Biochemist: The target is a RapZ C-terminal domain-containing protein from Planctomycetota.

Target sequence: MDRPRRLTLMTFGFKYGSPNTNYYFDVSFLKNPAREAQWGLFASPDETMREWVLSQPLCQSFLDTAVPLIRLLLEADDDVRIGLGCNSGRHRSVIVANELARRLKDDNVCVRIVNREEVVQ

Starting minibinder: SVKFESAREKEIWDEFMDLFKELGGDYDKFMEIIEEKLSFMNSLAKKVLRKFIEYIERRYGIRRRR

Backbone model:
């Protein structure tokens, strides 16, 4: 590969509509940490919440499958845009996007995360 | 109609609405869960919550003490 490949991971909430990306994954199949007693409705993802979401067996299975799929897409295209959605786009999609970026980062792949539902004050 | 001073307030309102709808519009269940979550809320979230409770009480004709 003679030039860097670009991967954009866009997190979004389905309640706000799907983004204009090549692909998207719905990660609403993961348990919602905002419904658990240990976190508030508006908690920011922290390391404890990240570990809790990532420890879900379906989350690990998804990541194990999605990483090689995304590497295949990057072989076929220099600029790949992937949406990661859950209902609100603030917890599960963000956590999954960060872990995908961590697993996919290398010298020839520039990974950018865009969290669409983050509000600028 | 409800007006928001910021996009953050609208996000908070939308989360209360999502929870309320998820509970099938059950006011008593909504309030029960909200009481569990109160200790996690900052002043902005409590401000929006008060507006949200007034909204659903007017819409359903619910008479709770002030």
């Amino acid at each position: 590969m003679d030039r860097p490949r670009r991967l954009t991971l866009m997190t979004f909430g389905f309640k706000y509509g799907s983004p204009n990306t090549n692909y998207y994954f719905d990660v609403s199949f993961l348990k919602n940490p905002a419904r658990e007693a240990q976190w508030g409705l508006f908690a920011s993802p922290d390391e404890t919440m990240r570990e809790w979401v990532l420890s879900q067996p379906l989350c690990q299975s998804f990541l194990d499958t999605a990483v090689p799929l995304i590497r295949l897409l990057l072989e076929a295209d220099d600029d790949v845009r992937i949406g990661l959605g859950c209902n609100s786009g603030r917890h599960r999609s963000v956590i999954v996007a960060n872990e995908l970026a961590r697993r996919l980062k290398d010298d020839n792949v520039c990974v950018r995360i865009v969290n669409r539902e983050e509000v600028v004050q | 109609s409800v007006k928001f001073e910021s996009a953050r307030e609208k996000e908070i309102w939308d989360e209360f609405m999502d929870l309320f709808k998820e509970l099938g519009g059950d006011y008593d269940k909504f309030m029960e869960i909200i009481e569990e979550k109160l200790s996690f809320m900052n002043s902005l979230a409590k401000k929006v919550l008060r507006k949200f409770i007034e909204y659903i009480e007017r819409r359903y004709g619910i008479r709770r003490r002030r």

Structural biologist: Every structure and effect we discuss is computed, not measured, with each outcome resting on how a model rates the predicted interface.

Biochemist: What happens with I34V/K37M in the binder's second helix?

Structural biologist: I34 grazes the target's L41, while K37 packs against L41 and hydrogen-bonds to the target backbone at A34, E36 and W39. The variant ranks worse than the start, and the model cannot place it reliably. Methionine has no amine to donate to backbone carbonyls, a plausible cost, though I34V may contribute.

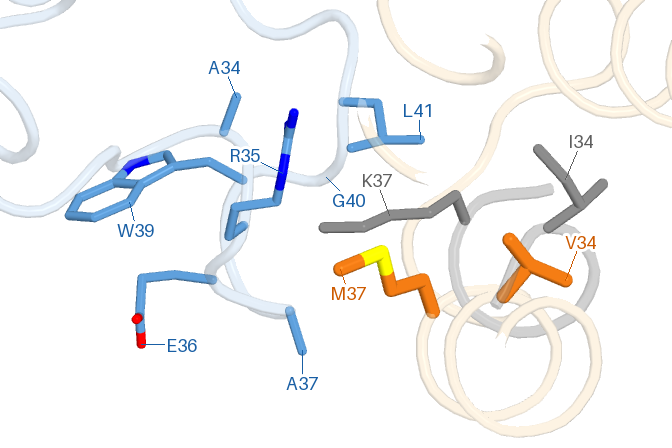
K37M and I34V near target A34, E36, W39 and L41, with old side chains gray, new ones orange and target residues blue. Each close-up shows one of several predicted models, with close polar atoms joined by dashes; the text follows the consensus of the predictions, so the two can differ.

Biochemist: How about A7F/E15Q/M41Y?

Structural biologist: A7 has no lasting contact, and M41 only brushes the target's L41. E15, in the first helix, forms salt bridges with target K15 and R90 and rests on F42. The combination is less likely to bind, by the model, and its pose is uncertain. Glutamine gives up the charge those bridges need, but the added aromatics could also interfere.

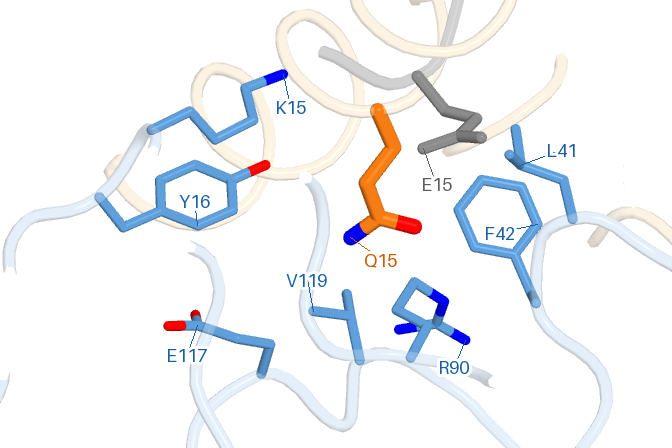
E15Q with target K15, F42 and R90.

Biochemist: And D14P/E15K?

Structural biologist: D14 lightly touches target K15 and Y16, next to the salt-bridging E15. This scores below the start, with no dependable pose. Proline tends to disrupt a helix, and lysine would bring positive charge to a positive patch, so either could be responsible.

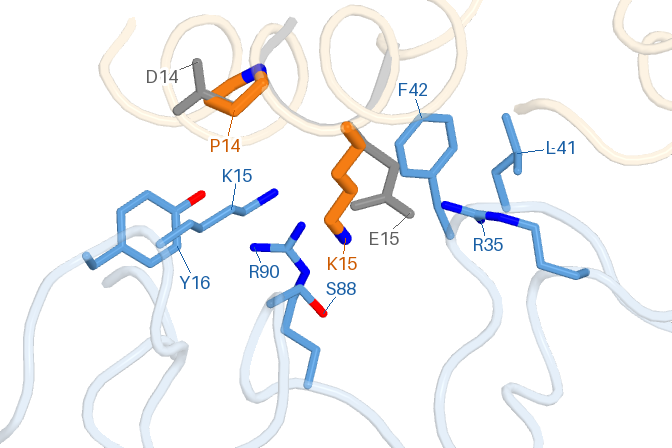
E15K and D14P laid onto the earlier design's pose, near target K15, Y16 and R90.

Biochemist: What does F16Y/E22R do?

Structural biologist: F16 lies against the target's L41 and F42, and E22 packs and pairs with its R35. The calculation disfavors the pair and settles on no clear arrangement. Arginine facing arginine would replace attraction with repulsion, and the tyrosine hydroxyl may suit that greasy surface poorly.

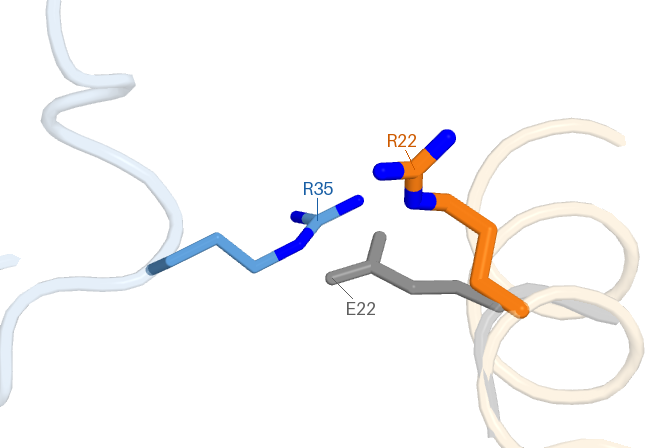
E22R laid onto the earlier design's pose, beside target R35.

Biochemist: Where does I12V/D14S/A45Q come out?

Structural biologist: I12 packs on target F42, which A45 in the third helix hardly reaches, and D14 skims target K15 and Y16. Predicted affinity is higher, so this becomes the working design. V12 stays on F42, Q45 now packs there too, and S14 hydrogen-bonds to target K15. The added contacts may explain the gain, though I can't apportion it.

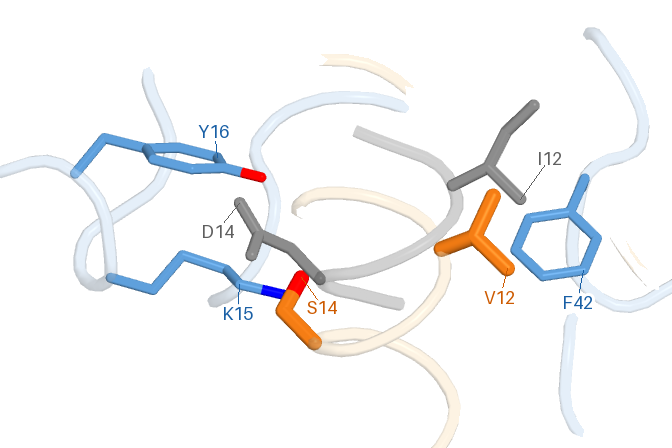
I12V and D14S with target K15, Y16 and F42.

Biochemist: From there, what about E15D/L19I/F40L?

Structural biologist: E15 pairs with target K15 and touches F42, L19 sits against target R35 and L41, and F40 covers target W39 and G40. The variant ranks far worse than the working design and has no trustworthy pose. These substitutions look conservative, but aspartate is shorter, isoleucine branches earlier and leucine lacks a flat ring. Reach and shape may matter here as much as chemical class.

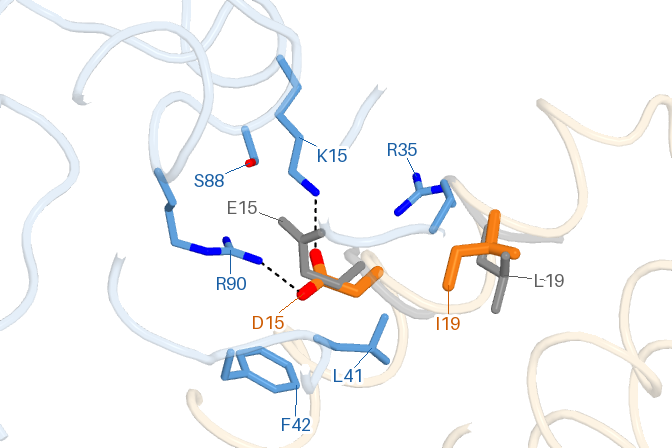
E15D and L19I with target K15, R35, L41 and F42.

Biochemist: How does S14Y/L19Q/Q45E fare?

Structural biologist: S14 supplies the hydrogen bond to target K15, L19 contacts R35 and L41, and Q45 leans on F42. The model finds it much less likely to bind and cannot position it with confidence. Possible costs include crowding from tyrosine, a polar amide replacing hydrophobic packing, and a charge beside the target's aromatic ring.

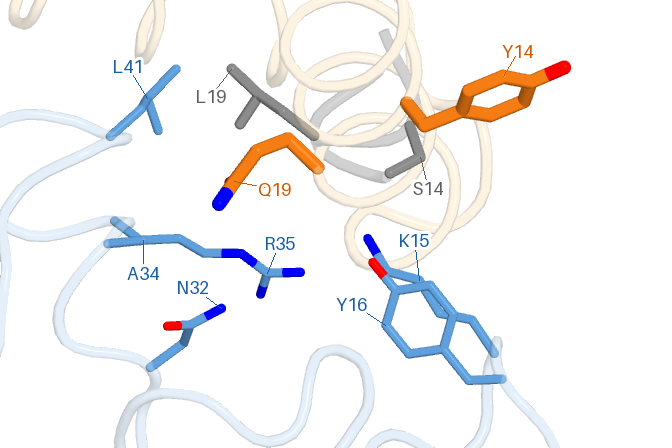
L19Q and S14Y with target K15, Y16, R35 and L41.

Biochemist: And shortening two glutamates, with E11D/E36D?

Structural biologist: In the working design, E11 forms a salt bridge with target R90, and the binder's E36 just reaches target A37. The score is about level, so neither substitution is kept. D11 retains the bridge and hydrogen-bonds to target Y16, while D36 has no persistent contact. Position 11 seems to accommodate either acid.

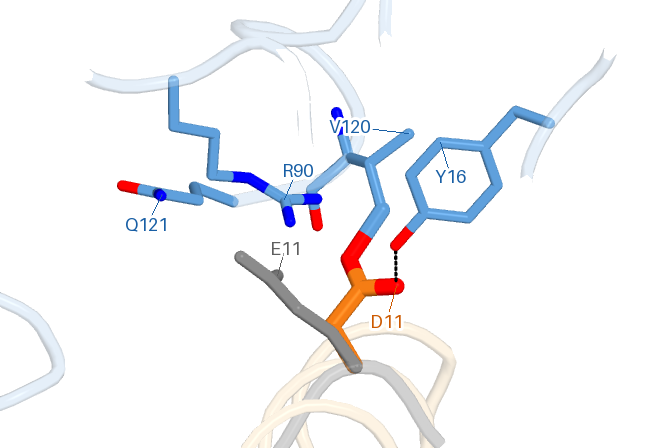
E11D with target Y16 and R90.

Biochemist: What about D18N/M41A?

Structural biologist: D18 makes a salt bridge to target K15 and a hydrogen bond to N87, while M41, in a loop, grazes target L41. Predicted affinity is much lower, and the pose is unresolved. Asparagine is similar in shape but neutral, which suggests the charge matters, although removing methionine might also unsettle the binder's loop.

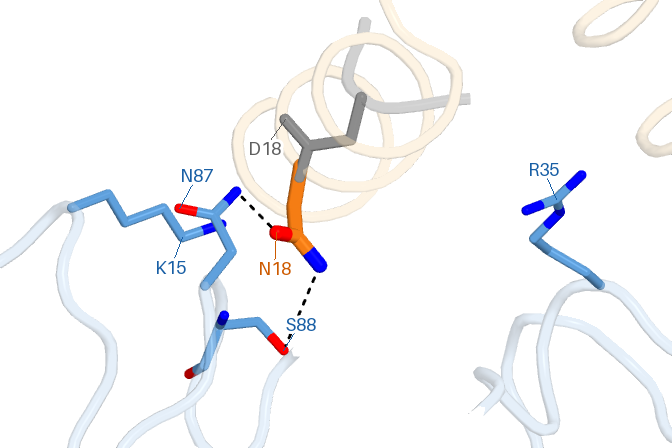
D18N with target K15 and N87.

Biochemist: How does the model treat V12R/F40Q?

Structural biologist: V12 rests on the target's F42, and F40 on its W39 and G40. The variant is strongly disfavored, with no reliable placement. Both substitutions put polar groups where hydrophobic side chains were packing, which probably undermines those contacts.

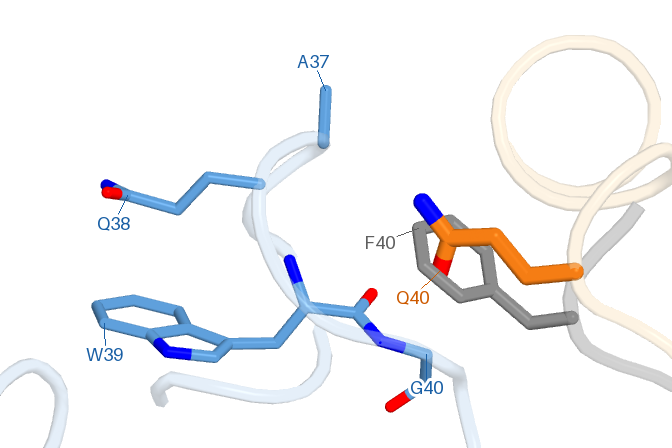
F40Q with target Q38, W39 and G40.

Biochemist: And V12I/E36K, which restores the original isoleucine?

Structural biologist: V12 touches F42, and the binder's E36 makes only glancing contact with target A37. This scores far above the working design and replaces it. I12 reaches target V120 as well as F42, and K36 packs on A37. Elsewhere, R8 gains packing on target Q121, and E11 packs against and hydrogen-bonds to target Y16. L19 loses its contacts with R35 and L41, and K37 its packing on G40. Fuller hydrophobic contact and the charge reversal could both help, but their effects aren't separated.

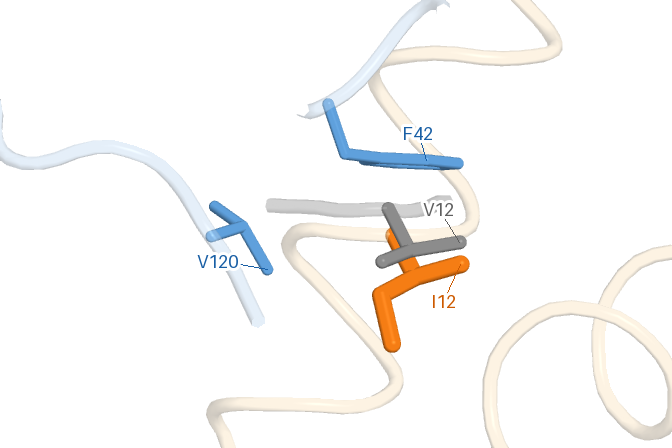
V12I with target F42 and V120.

Biochemist: What comes of I12Y/N42F/Q45M?

Structural biologist: I12 and Q45 both pack on the target's F42, I12 also meets V120, and the binder's N42 brushes target Q121. The set ranks much worse, and its pose is in doubt. Larger side chains may overcrowd this region, so extra hydrophobic bulk is not automatically useful.

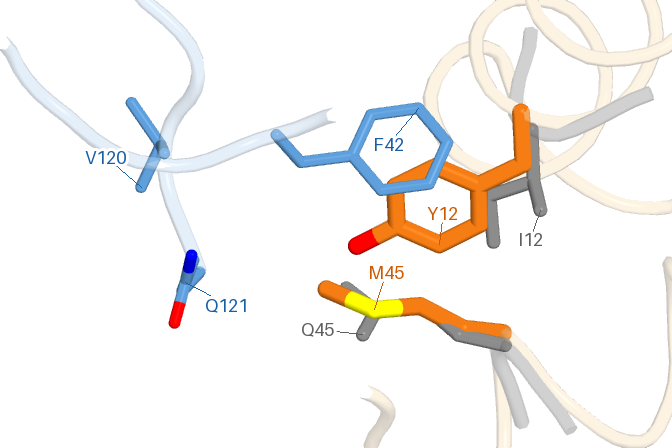
Q45M and I12Y with target F42, V120 and Q121.

Biochemist: What about E15K/F16Y/Q45H?

Structural biologist: E15 bridges target K15 and R90. All three residues touch F42, and F16 also contacts L41. The calculation heavily disfavors this variant. The new tyrosine and histidine preserve the packing, but the new lysine, though lying on L41 and F42, puts its positive charge near R90. E11 also loses its hold on target Y16. Trading salt bridges for repulsion is the likeliest cause, though it isn't isolated.

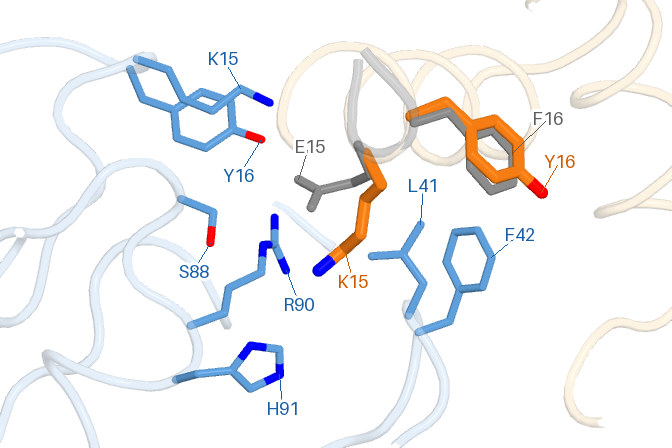
E15K and F16Y with target K15, L41, F42 and R90.

Biochemist: How does I33L/S39K compare?

Structural biologist: I33 skims target A34, R35 and A37, and S39 makes no consistent contact. By the model it is more likely to bind, and both substitutions join the working design. L33 packs on R35 and A37, and L19 regains target L41, while K39 has no stable target partner. Leucine's shape may fit better, though an indirect effect of the lysine is possible.

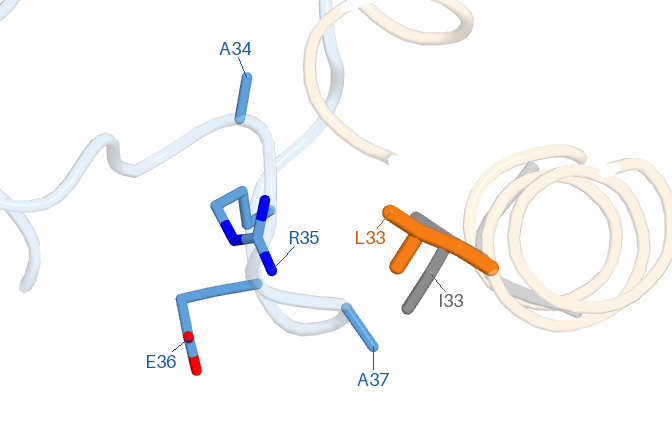
I33L with target A34, R35 and A37.

Biochemist: And E11Q/L33E?

Structural biologist: E11 pairs with target R90 and both packs on and hydrogen-bonds to Y16, while L33 has the packing just described. Predicted affinity falls sharply. Q11 only grazes target Y16 and V119, and E33 finds no lasting contact, even with R35 nearby. E22 also loses its contacts with target N32. Since the variant with aspartate at 11 held level, charge may be what matters there, but the lost leucine packing confounds that reading.

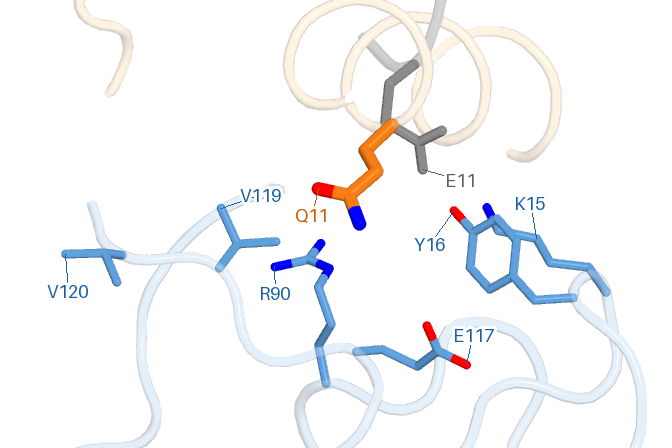
E11Q with target Y16, R90 and V119.

Biochemist: What happens with F16Y/F40N?

Structural biologist: F16 sits on target L41 and F42, and F40 now spans target Q38, W39 and G40. It scores below the working design. The tyrosine keeps the same partners, but N40 touches only G40, and E22 loses its salt bridge to R35. The shrunken contact at 40 is a reasonable suspect, although a cost from the hydroxyl remains possible.

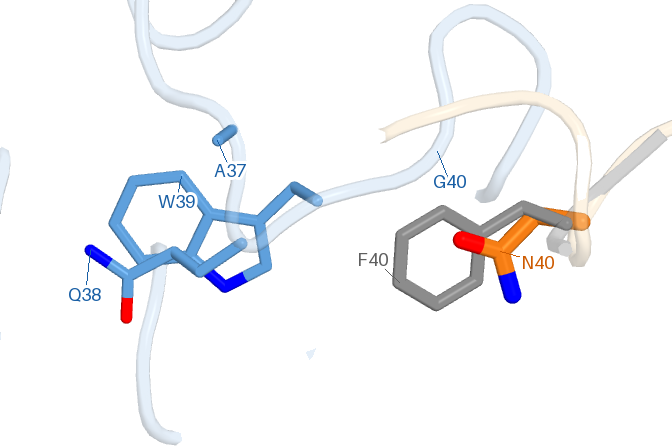
F40N with target Q38, W39 and G40.

Biochemist: And D26N/L38E?

Structural biologist: Neither D26, in a loop, nor L38, in the second helix, keeps contact with the target. The ranking is essentially unchanged, and the working design stays. The replacements don't engage the target either, which probably explains the indifference.

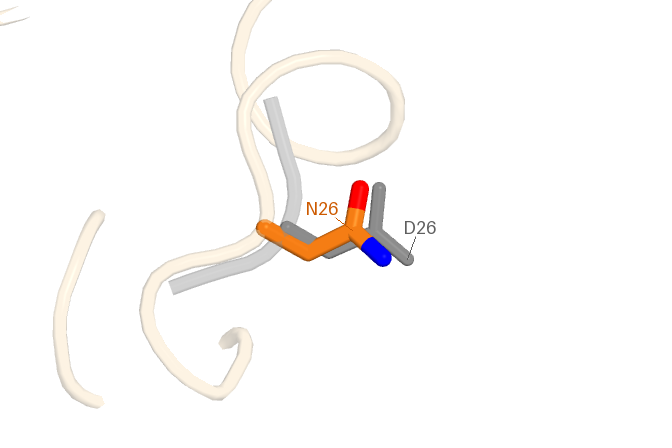
D26N, with no target residue close enough to be drawn.

Biochemist: What does E22Q/F40W give?

Structural biologist: E22 packs on target N32 and R35, hydrogen-bonds to N32, and holds R35 through both a backbone hydrogen bond and a salt bridge. F40 covers Q38 through G40. The variant is far less likely to bind, by the model. Q22 keeps the packing and the bond to N32 but loses the polar links to R35. W40 has the same partners as phenylalanine, while E11 lets go of target Y16. Losing the charge at 22 may be the main cost, though tryptophan's bulk could shift the fit.

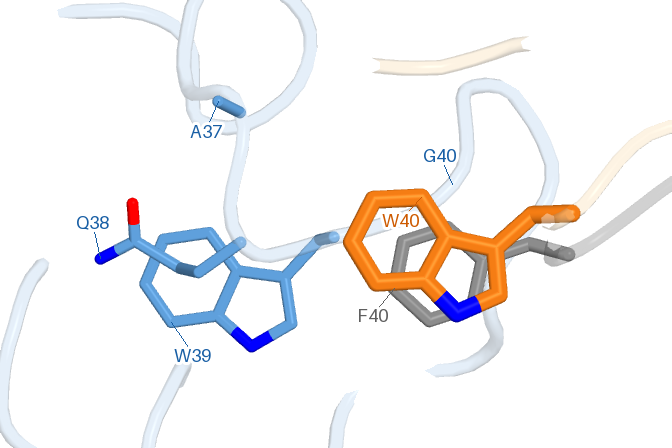
F40W with target Q38, W39 and G40.

Biochemist: How about R8N/K37Y/F40Y?

Structural biologist: R8 packs on target Q121 and hydrogen-bonds to its backbone, K37 bonds to the target backbone at A34, E36 and W39, and F40 lies along Q38 through G40. This ranks far worse. N8 scarcely reaches V120 and Q121. Y37 bonds to the backbone of A34 and R35 and packs on G40 and L41, but gives up E36 and W39. Y40 loses Q38, and L19 shifts from A34 and L41 to R35. Tyrosine's single hydroxyl probably cannot replace lysine's charged amine, though all three substitutions may contribute.

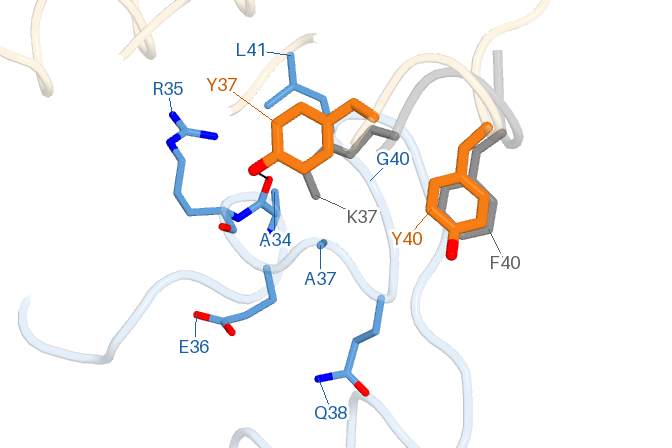
K37Y and F40Y with target A34, R35, E36, Q38, G40 and L41.

Biochemist: Which design comes out best overall?

Structural biologist: The one carrying D14S/I33L/E36K/S39K/A45Q, with isoleucine restored at 12. It ranks far better than the start, and its predicted interface is confident.

Final sequence: SVKFESAREKEIWSEFMDLFKELGGDYDKFMELIEKKLKFMNSLQKKVLRKFIEYIERRYGIRRRR

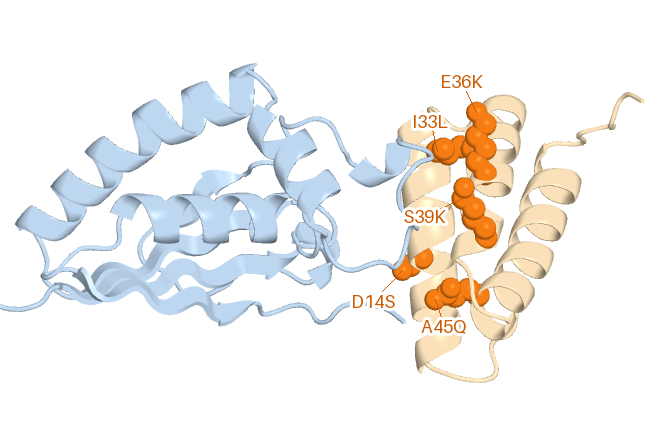
The final complex, with the target pale blue, the binder pale orange and side chains that differ from the start as orange spheres.

Biochemist: So what does this target want from a binder?

Structural biologist: The predictions favor an acidic face on the first helix: E11, E15 and D18 toward the target's K15 and R90, and E22 toward its R35. Position 11 appears to accept either acid, and a small serine at 14 offers a hydrogen bond to target K15.

They also favor well-fitted hydrophobic packing. The binder's I12, F16 and L19 cover the target's L41 and F42 patch, with Q45 alongside. L33 and K36 meet the target around A37, and F40 lies along its Q38 through G40. Lysine at 37 and arginine at 8 supply hydrogen bonds to exposed target backbone.

Variants that neutralize or reverse those acids, replace K37 or F40, put proline in the first helix, or bring large or polar side chains to position 12 are disfavored, while positions 26 and 38 look tolerant. Because the substitutions came in groups, the overall pattern is firmer than the case for any single residue.